# Designing a nanobody against a Bacillota nucleotidyltransferase domain protein

Our target is a nucleotidyltransferase domain protein from Bacillota.

Target sequence: MRKIISSRIDKAIKEFCELLKQQLGGKLLATRLFGSVARGTATPESDIDILVVVKNEDKLTREIVIEAAVDINLKYDVVISPIIMSAARYSGPLFQETFFYKSIQEEGIPL

Starting nanobody, numbered sequentially along the chain: QLQLVETGGGLVKPGGSLRLSCVVSGFTSSNYELAWVRQAPGKELEWVSSINSRDGSIYYEDSVKGRFTISTDNAKNTLYLQMSSLKPEDTAVYYCARVDLDALPRVYWGQGTQVTVSS

Co-folded model of the target and the binder:
Amino acid sequence: MRKIISSRIDKAIKEFCELLKQQLGGKLLATRLFGSVARGTATPESDIDILVVVKNEDKLTREIVIEAAVDINLKYDVVISPIIMSAARYSGPLFQETFFYKSIQEEGIPL
Amino acid sequence: QLQLVETGGGLVKPGGSLRLSCVVSGFTSSNYELAWVRQAPGKELEWVSSINSRDGSIYYEDSVKGRFTISTDNAKNTLYLQMSSLKPEDTAVYYCARVDLDALPRVYWGQGTQVTVSS
Repeated sequence: MRKIISSRIDKAIKEFCELLKQQLGGKLLATRLFGSVARGTATPESDIDILVVVKNEDKLTREIVIEAAVDINLKYDVVISPIIMSAARYSGPLFQETFFYKSIQEEGIPL
Repeated sequence: QLQLVETGGGLVKPGGSLRLSCVVSGFTSSNYELAWVRQAPGKELEWVSSINSRDGSIYYEDSVKGRFTISTDNAKNTLYLQMSSLKPEDTAVYYCARVDLDALPRVYWGQGTQVTVSS
């Protein structure tokens, strides 16, 4: 189970990150895997949760990330669920008090 | 211990130039970006320019391309922003920022330096 899921998921994550680097370039700051895939508890139906930290949030940036996720999800029959944040919002005190931020700190894997 | 200290702000006429400096100390990570981020009165933070530590790649926001130049002097642990052809719209507090990228993204901020472009 884990080996087969890991291979398809690994390919999907790799291509997704390559698309983001190509299409966002210097606007992309970081990507981090979190959730059940990062914990090693994923099933075939699990979402692939990826934090995408960008310099400035704007409509074009959001469209690029969403379109890349849609393309990869179709190609690999997976569910990449991107969360898009500016670096300023990610580093802000409101976000840092969320359970989501704490989850990233505990289990996030650099991509 | 961890410090980002900006200098070089001031009052300048439109069309003028300023050079901002940021001394960066106490950091040990090797995978990071150094950035200039500004906040104009009543506006949100805007990333102006950054440089990546691993490959030296540089980002400029569209509104400053061709007018601003980011650079580093590693011997002095200093980040620079050379600003030219300054406009009233460039008036803001300019912050030096460091983003550590190794395990978890973390952003460290300086205290900021005021740039005012006014006739």

All structures and outcomes here are computed predictions, plausible but unverified by measurement.

## 1. L104->T

Is predicted binding diminished in the nanobody's L104->T mutant? No, it is about the same, so the starting design remains the current lead. In CDR3, leucine rests against the target's I104 and Q105. The shorter threonine reaches only Q105, suggesting that the I104 contact contributes little.

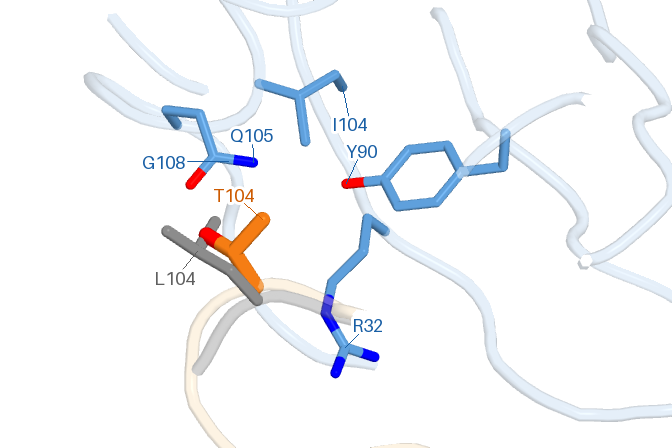
L104->T, with the old side chain gray, the new one orange, and target residues R32, Y90, I104, Q105 and G108 blue. In every panel, a dashed line is a polar contact in that particular model; some don't hold up in repeat predictions, and the text doesn't count them.

## 2. E33->R

What is your verdict on E33->R: a help, a hindrance, or neither? A severe hindrance to predicted binding. This CDR1 glutamate forms a salt bridge with the target's K55. Arginine would set one positive charge against another, which may be why the mutant has no reliable binding position.

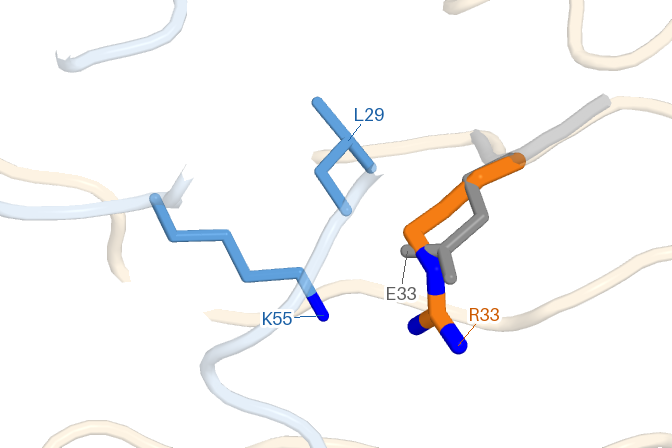
E33->R, laid onto the earlier design's pose, beside target L29 and K55.

## 3. A103->D

Is A103->D an improvement or a regression? Neither; its modelled binding is on par, and alanine stays. A backbone hydrogen bond from this CDR3 position to the target's R32 gives way to glancing contact with R32 and P110, while the binder's P105 gains contact with target V53.

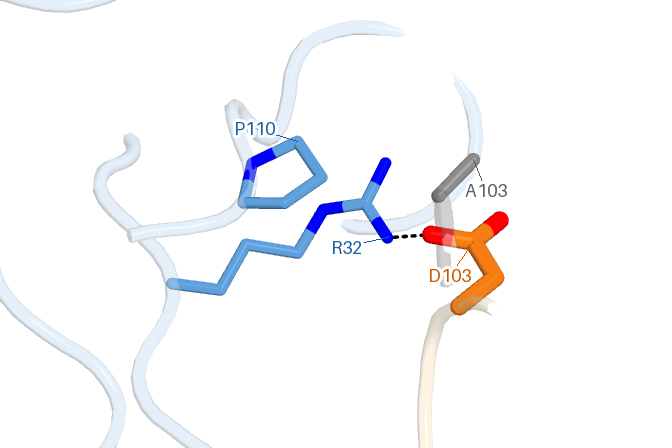
A103->D with target R32 and P110.

## 4. V107->F

Compared with the current lead, does V107->F improve binding? Yes, predicted binding improves greatly, and this mutant takes the lead. Valine at this CDR3 position touches only the target's S91, whereas phenylalanine also reaches L29, A87 and Y90. Its ring probably fills a largely hydrophobic patch that valine cannot span. The binder's Y59 also gains a hydrogen bond to target N56.

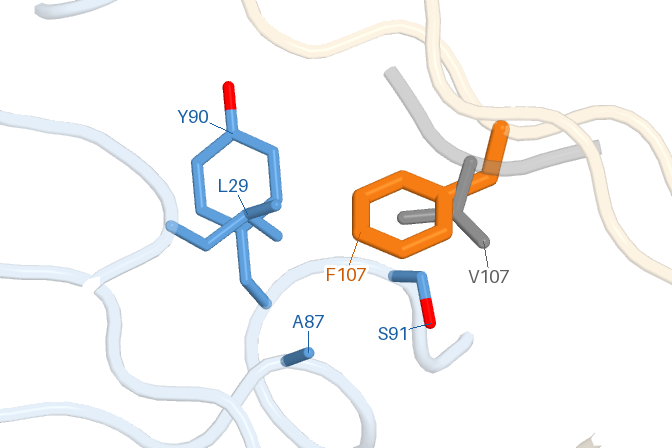
V107->F with target L29, A87, Y90 and S91.

## 5. L104->P

Is binding diminished by L104->P? Yes, it is predicted to weaken, so leucine stays. Proline keeps contact with the target's Q105 and loses I104. Threonine does the same without penalty, so the cost may instead come from proline's constraint on the backbone of this version of the loop.

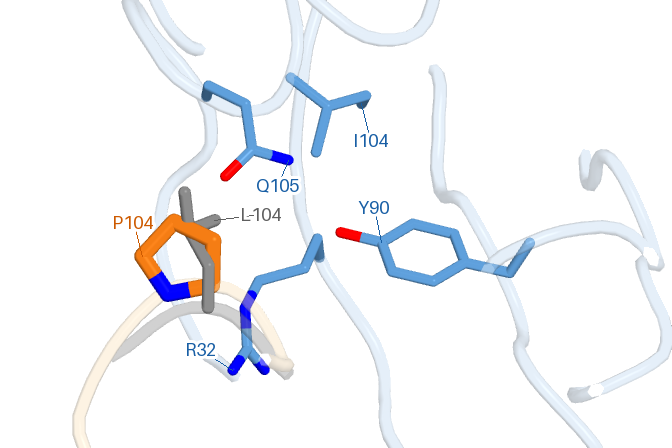
L104->P with target R32, Y90, I104 and Q105.

## 6. S50->N and L101->E

Do S50->N and L101->E together help, hinder, or neither? They hinder modelled binding badly. In CDR2, asparagine preserves serine's hydrogen bond to target K55. In CDR3, glutamate finds no lasting partner, giving up leucine's packing against target L29 and its backbone bond to R32.

The binder also loses E33's salt bridge to K55 and Y59's bond to N56. A charge beside hydrophobic L29 is a plausible culprit, but the two replacements cannot be separated here.

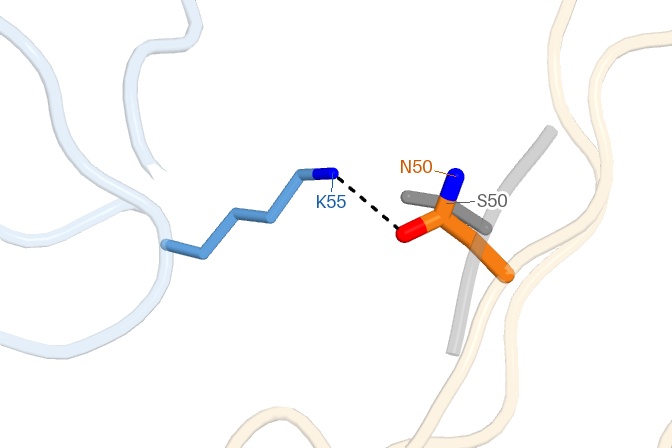
S50->N with target K55.

## 7. Y59->S and P105->L

Is Y59->S with P105->L an improvement or a regression? A predicted improvement, and both enter the current lead. In CDR2, tyrosine lies against the target's G26, K27 and K55 and hydrogen-bonds to N56; serine keeps G26 and hydrogen-bonds to K55. In CDR3, proline touches target R32 and Y90, while leucine touches A30 and Y90.

A backbone bond to R32 passes from the binder's A103 to D102, and its L104 gains one to target Q105. The loop seems to resettle, though neither replacement can claim the gain alone.

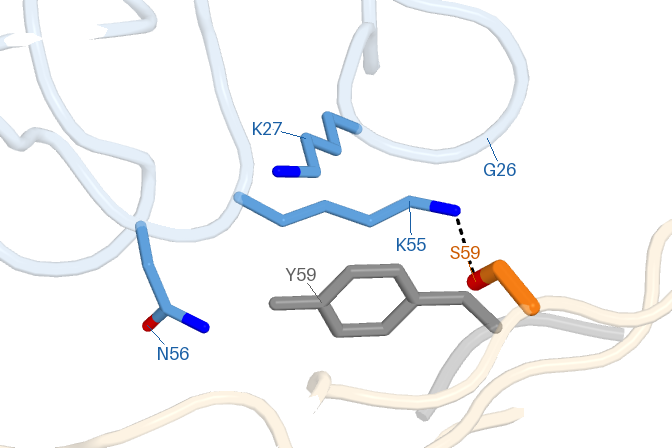
Y59->S with target G26, K27, K55 and N56.

## 8. L101->D and F107->Y

Can you tell whether L101->D with F107->Y improves binding? It does not: predicted binding declines steeply, with no dependable arrangement of the complex. In the lead, both original side chains contact the target's L29. Adding a charge and a hydroxyl may make this region costly to bury, though either could be responsible.

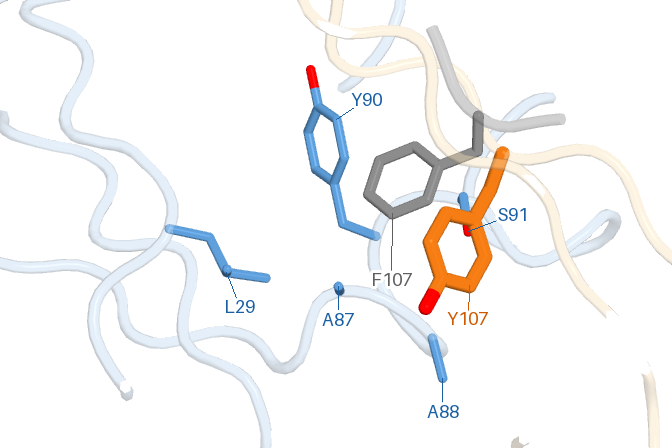
F107->Y with target L29, A87, A88, Y90 and S91.

## 9. S50->R

Is binding diminished in the S50->R mutant? Yes, drastically in the prediction, and the nanobody cannot be placed with confidence. Where a small serine hydrogen-bonds to the target's K55, arginine probably brings both crowding and charge repulsion.

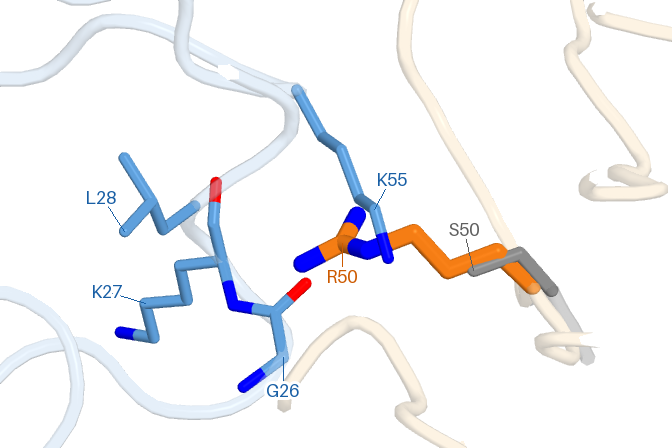
S50->R, laid onto the earlier design's pose, beside target G26, K27, L28 and K55.

## 10. E33->Q and S59->L

How would you judge E33->Q with S59->L: help, hindrance, or neither? A hindrance to expected binding. Glutamine reduces the salt bridge with target K55 to a hydrogen bond. Leucine lies against target G26 and K27 but loses serine's bond to K55. Both plausibly loosen the hold on that lysine, and the binder's A103 regaining its backbone bond to target R32 does not compensate.

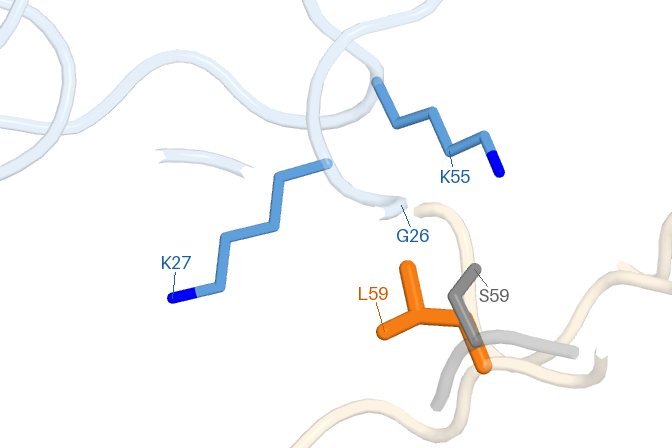
S59->L with target G26, K27 and K55.

## 11. L104->T

On the current lead, is L104->T an improvement or a regression? Neither; computed binding is about level, and the lead stands. Threonine loses leucine's packing against target Q105 but keeps the backbone hydrogen bond to it. Again, leucine's bulk appears dispensable.

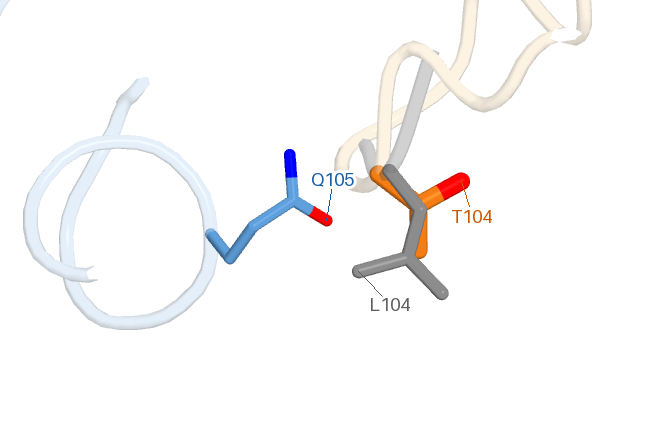
L104->T with target Q105.

## 12. A103->D and F107->V

Does A103->D with F107->V bind better than the current lead? No, it is predicted to bind far worse. Aspartate trades alanine's contact with target P110 for a backbone bond to R32. Valine keeps target S91 but loses L29, A87 and Y90, and the binder's S59 leaves target G26. Given the earlier single replacements at these positions, the missing ring is the likelier cause.

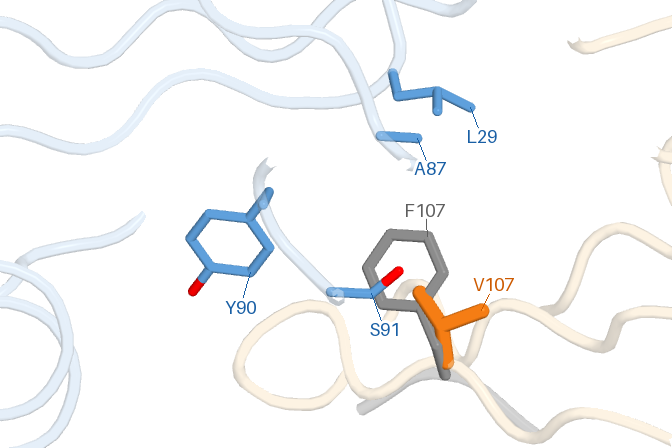
F107->V with target L29, A87, Y90 and S91.

## 13. S50->R and L105->I

Is binding diminished by S50->R with L105->I? Yes, modelled binding falls sharply, and no trustworthy pose emerges. In the lead, serine bonds to target K55 and leucine nestles against target A30 and Y90. Since S50->R alone does comparable damage, we learn little about isoleucine.

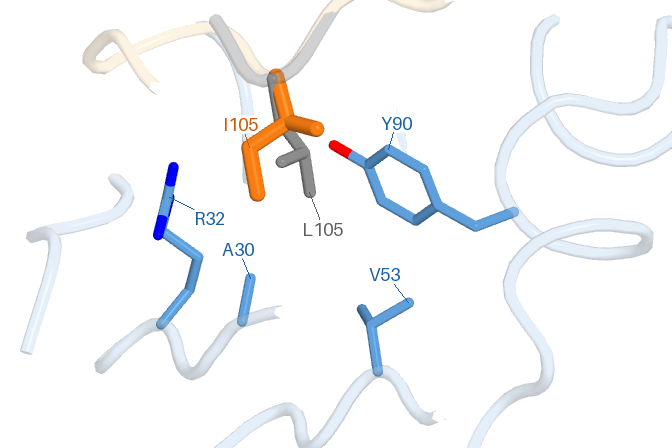
L105->I, laid onto the earlier design's pose, beside target A30, R32, V53 and Y90.

## 14. S50->G

Your verdict on S50->G: a help, a hindrance, or neither? A hindrance to predicted binding. Glycine has no hydroxyl to offer the target's K55 and makes no persistent contact. Being small is apparently not enough here; serine's hydrogen bond seems to matter.

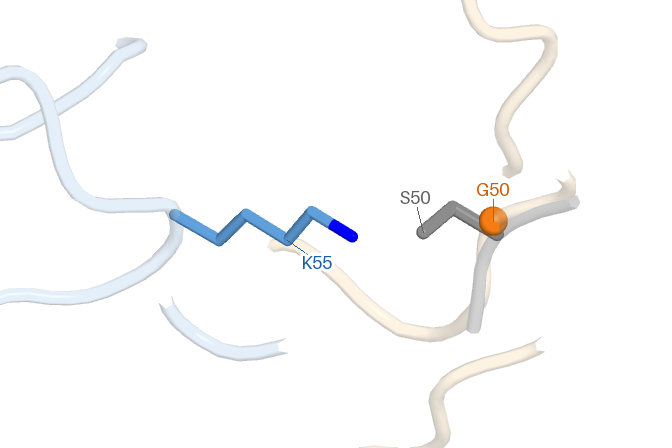
S50->G with target K55.

## 15. F107->L

In terms of binding, is F107->L an improvement or a regression? A predicted regression. Leucine retains the target's A87, Y90 and S91 but misses L29, although the binder's L104 gains a backbone bond to Y90. As with valine, a smaller hydrophobic side chain seems unable to cover the whole patch.

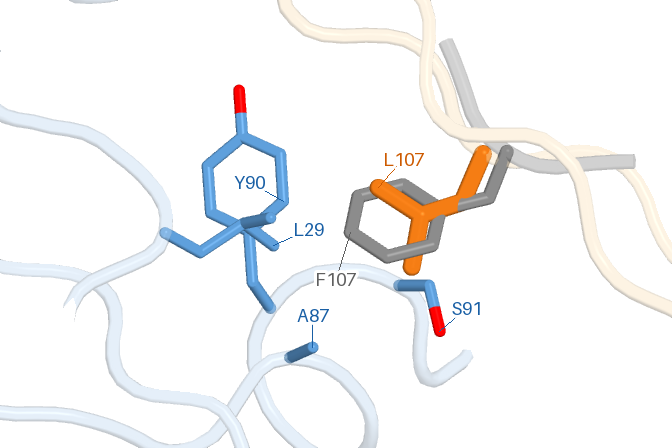
F107->L with target L29, A87, Y90 and S91.

## 16. D102->Q

Does D102->Q improve on the current lead? No, computed binding declines. Both residues at this CDR3 position make a backbone hydrogen bond to target R32, so the contacts do not explain the drop. Losing a negative charge near that arginine is one possibility.

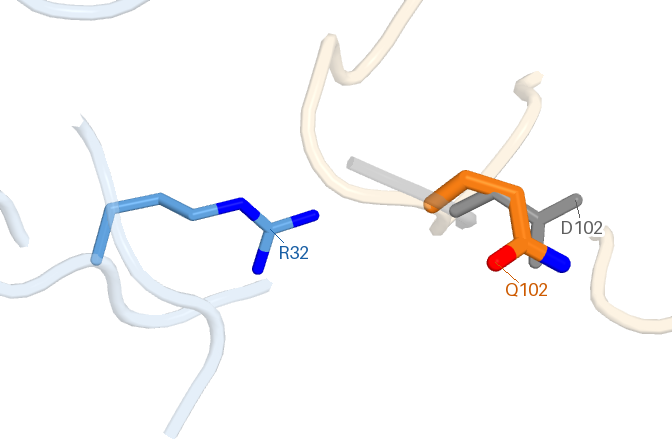
D102->Q with target R32.

## 17. L104->P

Is binding diminished when the current lead receives L104->P? No; predicted binding is enhanced, and this mutant takes the lead. Proline still rests against target Q105, and the backbone hydrogen bond to Q105 shifts from binder position 104 to the neighbouring L105.

The same replacement hurts in mutant 5, where binder position 105 is also proline. Perhaps one proline shapes this loop usefully while two in succession constrain it too much, although the designs also differ at position 59.

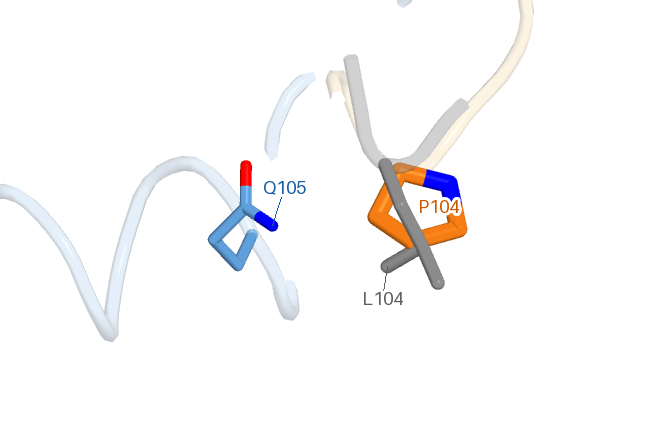
L104->P with target Q105.

## What this target wants

Mutant 17 is the best design overall. It carries Y59->S, L104->P, P105->L and V107->F, and is predicted to bind far better than the start, with a confidently modelled interface.

Final sequence: QLQLVETGGGLVKPGGSLRLSCVVSGFTSSNYELAWVRQAPGKELEWVSSINSRDGSISYEDSVKGRFTISTDNAKNTLYLQMSSLKPEDTAVYYCARVDLDAPLRFYWGQGTQVTVSS

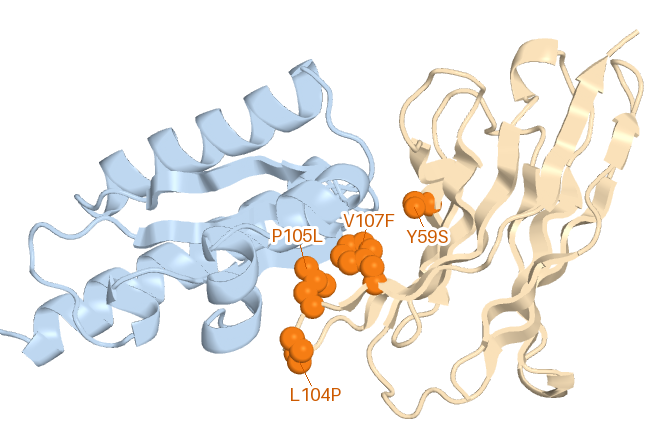
The whole final complex, with the target pale blue, the binder pale orange, and side chains that differ from the start as orange spheres.

The predictions favor phenylalanine at binder position 107, spanning the target's L29, A87, Y90 and S91. The binder's V99, L101 and framework residues L45 and W47 add packing around that patch. Around target K55, the favored combination is an acid at binder position 33 and small hydrogen-bonding serines at 50 and 59, though S59 is never tested alone.

In CDR3, the predictions favor backbone bonds from L101 and D102 to target R32, with aspartate preferred over glutamine at 102. They also favor proline at 104 when followed by leucine, which contacts target A30, Y90 and Q105.

They argue against arginine at binder positions 33 or 50, glycine at 50, smaller side chains at 107, and consecutive prolines at 104 and 105. Acids at 101 and tyrosine at 107 also look risky, though that evidence comes only from paired replacements.